# Substitutions in a minibinder against a bacterial dehydratase

The target was 3-hydroxymyristoyl/3-hydroxydecanoyl-(acyl carrier protein) dehydratase from Owenweeksia hongkongensis.

Target sequence: MTPLVSSKNITRYIPQKAPIIMVGELMSNDENQTVSRLNIEAKNIFCTDGLFMEPGLIENIAQTAALRMGYTASQKEGNEKAPKGFIGAVSKLKVHGFPKIGDTLETTVDIKNEIFGIILIQGTSRVNGEVMAECEMKIFVEDE

Starting binder sequence: MEYEVLYIKGKIGGNKFYLYVVYDKKEDRAKFYLFDFKKKKVYKEDFNSIKDVDVEKLIKKYL

The predicted pose of the binder on its target:
Amino acid sequence: MTPLVSSKNITRYIPQKAPIIMVGELMSNDENQTVSRLNIEAKNIFCTDGLFMEPGLIENIAQTAALRMGYTASQKEGNEKAPKGFIGAVSKLKVHGFPKIGDTLETTVDIKNEIFGIILIQGTSRVNGEVMAECEMKIFVEDE
Amino acid sequence: MEYEVLYIKGKIGGNKFYLYVVYDKKEDRAKFYLFDFKKKKVYKEDFNSIKDVDVEKLIKKYL
Repeated sequence: MTPLVSSKNITRYIPQKAPIIMVGELMSNDENQTVSRLNIEAKNIFCTDGLFMEPGLIENIAQTAALRMGYTASQKEGNEKAPKGFIGAVSKLKVHGFPKIGDTLETTVDIKNEIFGIILIQGTSRVNGEVMAECEMKIFVEDE
Repeated sequence: MEYEVLYIKGKIGGNKFYLYVVYDKKEDRAKFYLFDFKKKKVYKEDFNSIKDVDVEKLIKKYL
């Protein structure tokens, strides 16, 4: 499956750079859902003892939401600037397992609601179809 | 396992950081992570109780 945005171009759509960037490719971006992929590498700052840990899982979901916003903005007239997004709250984080070095982490962000500059999302990350983590996030969007 | 999370993006003295506290309410254990944008380094510390997690003290300790 060919990505909408390859790894070499991903930084065009989000503010994060190496080493804090935790998304690799954009696979799909629909009205209510965005899917990303990340290859888990040994050099990743959130890997400990060969495992991709909680802050990496959190950032991966949050940055998939950021990627949605940046990509959606880029598809509008005149290459509009991506709005700034801030994670305001992470809730109901469940970790079922930690991805290993060499795994491909596939993350789905579902838009649940958007009111007054707050986007409520559900994030779910998987390795080979097995759920690694899931949570809800409130993302505060600043117009500038 | 369900966790409670504190996630802060902050800046002190021009030094940016991301901060994560991951709290296991059932076991009353917490993990602290701080990413320092200046040094590009992650600091980690484990706690046997949420009562021992002093975010301001931890920021000063590592940042």

All structures and binding effects described here were computed, and none was measured.

1. The first design carried V22F in the binder's second strand, where valine rested against target E54. Predicted affinity rose, and this became the parent sequence. The phenylalanine kept E54 and also reached target P55, I58 and L93, probably covering a largely nonpolar patch that valine was too short to span. Nearby, binder M1 picked up target F98 and binder Y3 engaged E54, while binder E2 and V5 lost target K92 and I58, respectively.

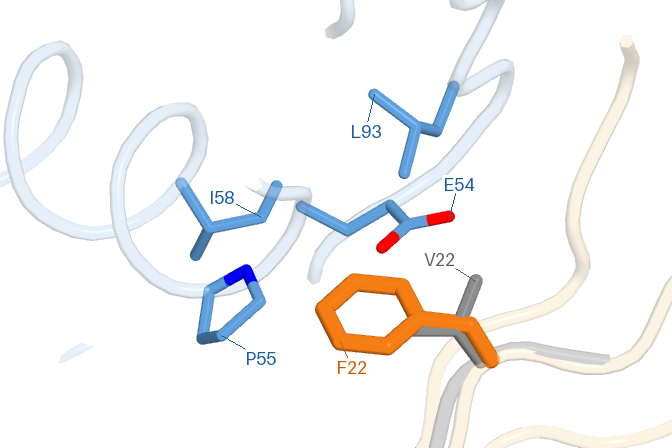
V22F beside target E54, P55, I58 and L93, with the old side chain in gray, the new one in orange and target residues in blue. Each close-up shows one of several predicted models, with close polar atoms joined by dashes; the text counts only contacts that most of the models share.

2. Binder M1, which touched target F98 and made a backbone hydrogen bond with target V95, was replaced in M1L. The substitution was predicted to be neutral and was not kept. Leucine preserved the hydrogen bond but lost F98, suggesting that this side-chain contact added little.

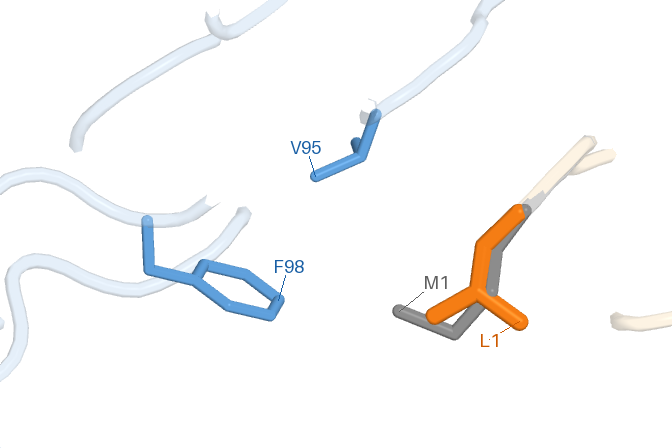
M1L with target V95 and F98.

3. Y18L altered a second-strand tyrosine that lay against target I20 and E59. This design came out ahead in the prediction, so the parent sequence now carried V22F/Y18L. Leucine retained only I20. Binder Y7 also lost target I58 and its hydrogen bond to E59, and binder F37 lost I20. These losses did not explain the gain, although the bulky ring may have been an awkward fit.

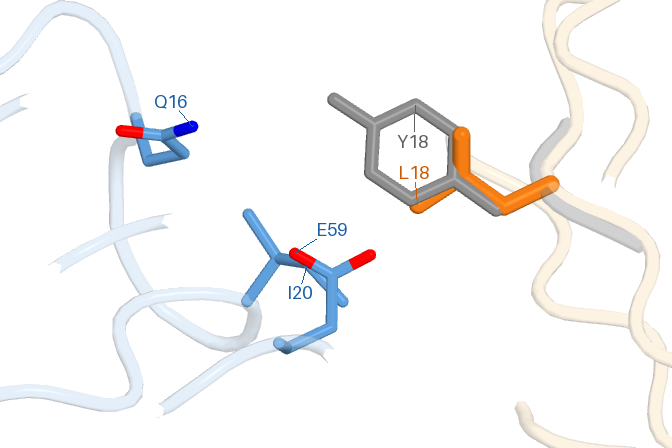
Y18L with target Q16, I20 and E59.

4. In the binder's fourth strand, V42 nestled against target I45 and F46. The V42D design was a poorer predicted binder than the parent sequence. Aspartate only grazed I45, and a new hydrogen bond from binder K44 to target T48 did not compensate. The likely cost was lost hydrophobic packing, perhaps compounded by a charge beside nonpolar side chains.

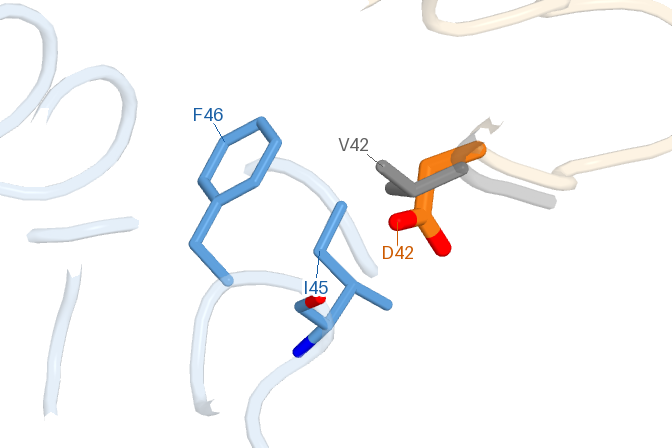
V42D with target I45 and F46.

5. L18K exchanged the leucine touching target I20 for lysine. Predicted affinity was essentially unchanged, and leucine stayed. Lysine gave up I20 and formed a salt bridge with target E59, so the ion pair appeared to be worth about as much as the nonpolar contact it replaced.

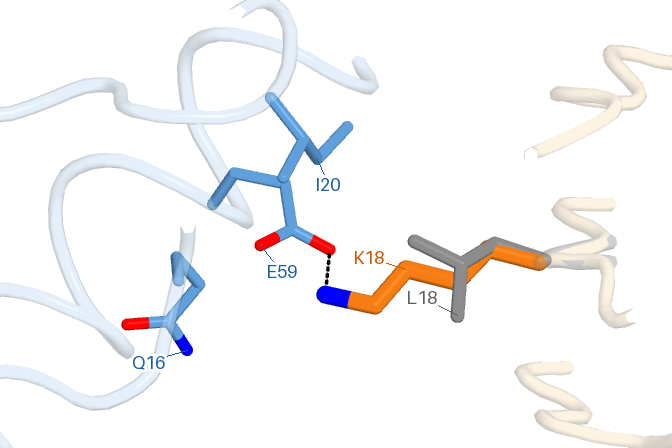
L18K with target Q16, I20 and E59.

6. The ring of binder F35, in the third strand, covered target P19, I20 and I45. With F35M, the design was predicted to bind more weakly. Methionine held both isoleucines but lost P19, while binder F37 regained I20. A narrow, flexible chain probably covered this hydrophobic surface less well than a flat ring.

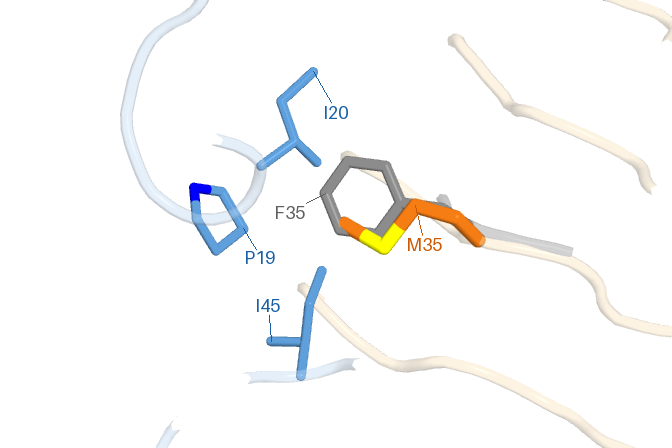
F35M with target P19, I20 and I45.

7. K40G removed a fourth-strand side chain that leaned on target P19. The prediction put the design level with the parent sequence, which was retained. Glycine merely brushed P19 and target I45, implying that the lysine's contact had contributed little.

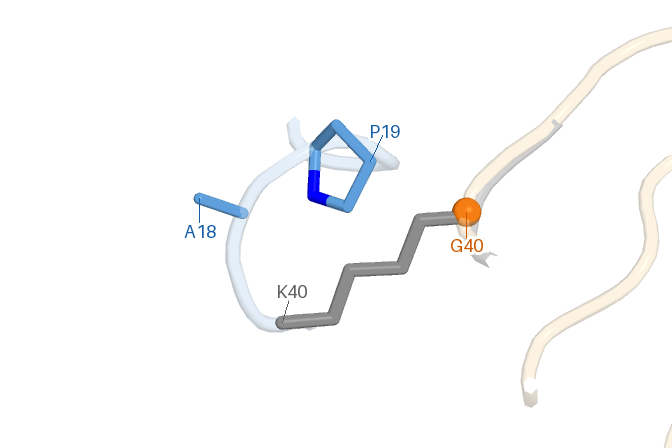
K40G with target A18 and P19.

8. K40S put a small polar residue in place of the same lysine beside target P19. This substitution was predicted to be neutral and was set aside. Serine still touched P19, so a long, charged chain seemed unnecessary here.

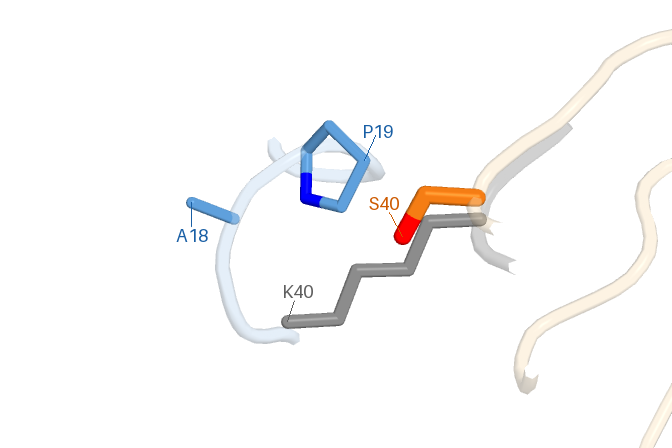
K40S with target A18 and P19.

9. K40R replaced the lysine on target P19 while preserving its positive charge. Predicted affinity held steady, and lysine remained. Arginine kept P19 and added a hydrogen bond to the backbone of target A18. That bond may have gained little over the ones both groups could make with water.

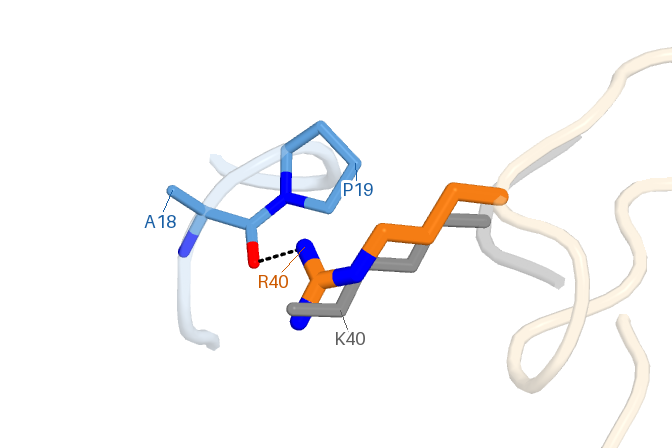
K40R with target A18 and P19.

10. F35Y added a hydroxyl to the binder ring that lay across target P19, I20 and I45. The design was neither a better nor a poorer predicted binder, and phenylalanine stayed. Tyrosine maintained all three contacts. Together with the methionine result, this suggested that the ring mattered and the hydroxyl was simply tolerated.

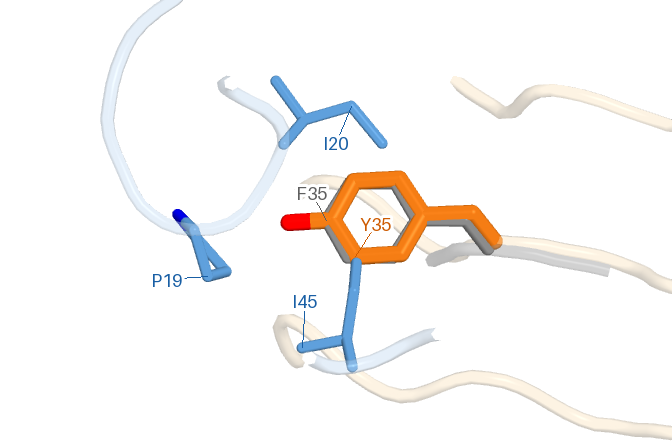
F35Y with target P19, I20 and I45.

11. Y7F took the hydroxyl off a first-strand tyrosine whose only remaining partner was target I87. It made no appreciable difference to predicted binding and was not adopted. Phenylalanine met I87 as well. The hydrogen bond to target E59 had already disappeared with Y18L, which probably left the hydroxyl dispensable.

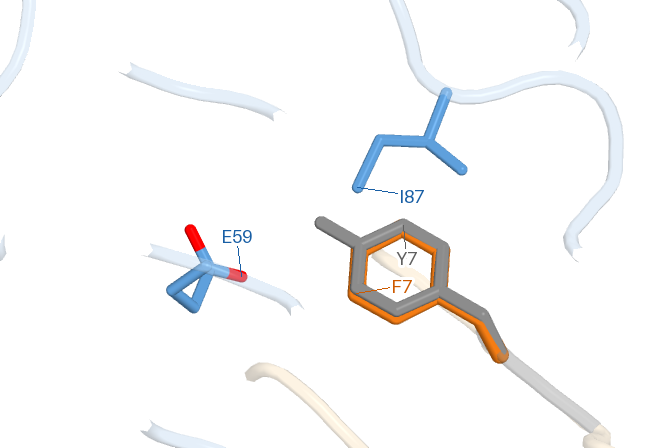
Y7F with target E59 and I87.

12. V42M lengthened the binder side chain seated against target I45 and F46. Predicted affinity fell. Like aspartate, methionine lost F46 and scarcely reached I45. Hydrophobicity alone was therefore apparently insufficient, and the site seemed to suit valine's compact, branched shape, which also favors a strand conformation.

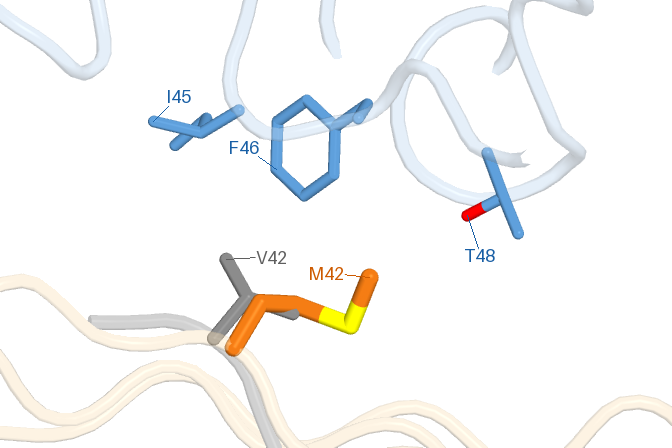
V42M with target I45, F46 and T48.

13. Near the binder's N-terminus, E2 lay alongside target K94, and E2D shortened it by one methylene. The design came out even with the parent sequence in the prediction, so glutamate was kept. Aspartate still contacted K94, suggesting that reach was not critical.

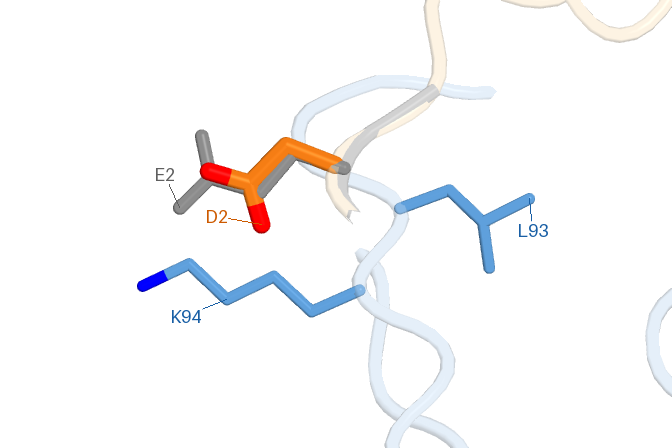
E2D with target L93 and K94.

14. Y23W enlarged a second-strand residue that had no persistent contact with the target. The substitution was predicted to be neutral and went no further. Tryptophan found no lasting partner either, presumably because neighboring side chains on a strand point opposite ways and F22 faced the target.

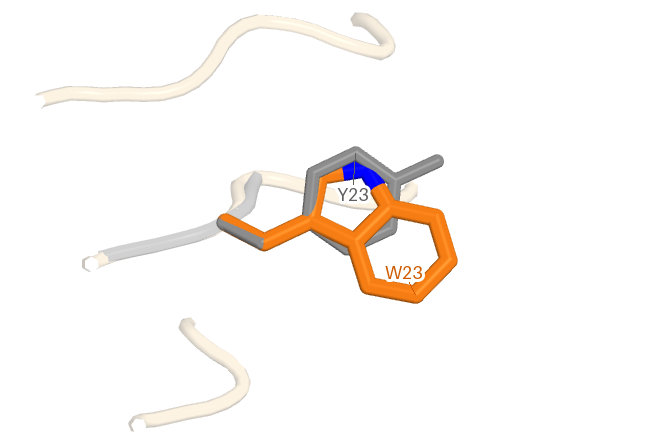
Y23W, with no target residue near enough to be drawn.

15. E2R reversed the charge of the binder residue next to target K94. Predicted affinity barely moved, and the parent sequence stood. Arginine lay against K94 just as both acidic residues had, so charge pairing probably counted for little at this position.

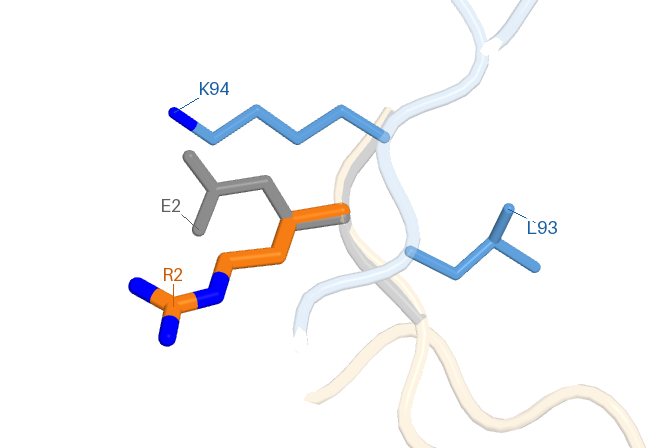
E2R with target L93 and K94.

16. Binder Y33, in the third strand, made a hydrogen bond to target E54 and rested on target P55. The Y33E design came out far behind in the prediction. Glutamate still touched P55, but it replaced the hydrogen bond with a negative charge close to E54. Binder K31 also stopped packing against E54, while binder K44 gained a hydrogen bond to target T48. Repulsion between the carboxylates was a likely cause, though its effect could not be separated from the loss of the ring and its hydroxyl.

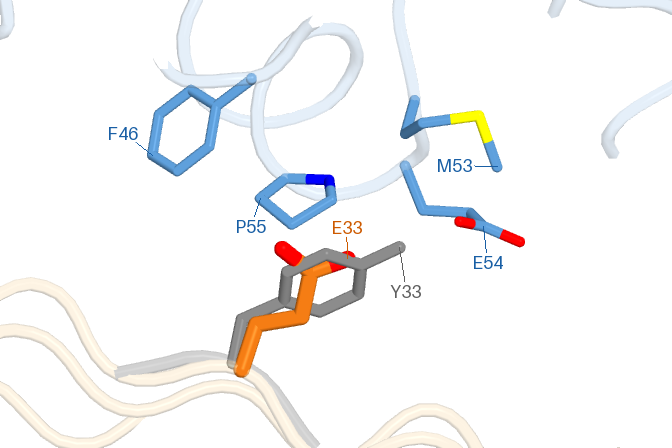
Y33E with target F46, M53, E54 and P55.

17. Y20A truncated a second-strand tyrosine that contacted target F46, P55 and E59 and hydrogen-bonded to E59. The substitution was predicted to be deleterious. Alanine made no sustained contact. Binder Y7 recovered target I58 and its hydrogen bond to E59, and binder L18 switched from target I20 to E59, but these adjustments apparently could not replace a side chain that supplied both packing and a polar bond.

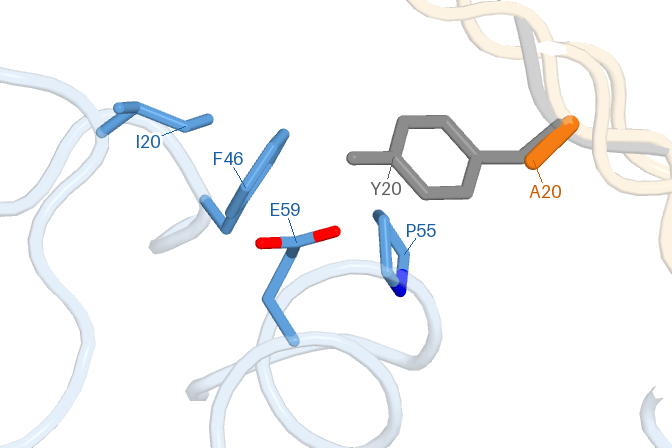
Y20A with target I20, F46, P55 and E59.

The best design overall was V22F/Y18L. It was predicted to bind more tightly than the starting sequence, and its interface was modelled with confidence.

Final binder sequence: MEYEVLYIKGKIGGNKFLLYVFYDKKEDRAKFYLFDFKKKKVYKEDFNSIKDVDVEKLIKKYL

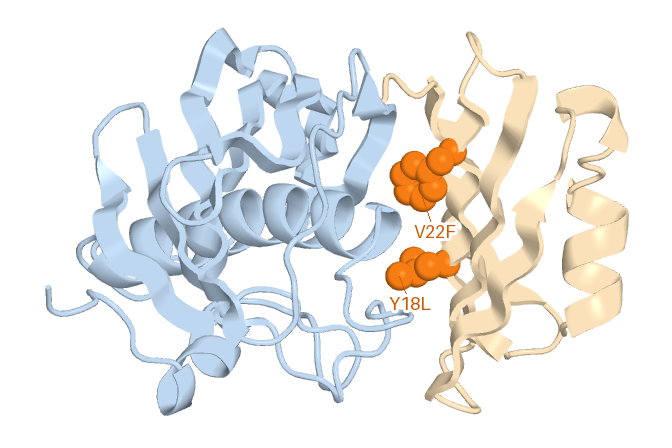
The whole final complex, with the target in pale blue, the binder in pale orange and the side chains that differ from the start as orange spheres.

For this target, the predictions favored aromatic side chains across the face of the binder's sheet: phenylalanine at 22 over target P55, I58 and L93, tyrosine at 20 against target F46, P55 and E59, and phenylalanine or tyrosine at 35 over target P19, I20 and I45. Target E54 was well served by a hydrogen bond from binder Y33, accompanied by another from binder Y3 and a salt bridge from binder K31. Valine was preferred at binder position 42, against target I45 and F46, and leucine or lysine over tyrosine at 18. Backbone hydrogen bonds from binder residues 1 and 3 to target V95 and L93 persisted, though their contribution was not tested.

Binder positions 1, 2, 7, 23 and 40 tolerated the substitutions tried, and an added hydrogen bond or salt bridge did not by itself raise predicted affinity. The predictions argued against removing the rings at binder positions 20 and 35, against aspartate or methionine at 42, and most strongly against replacing Y33 with an acidic residue beside target E54.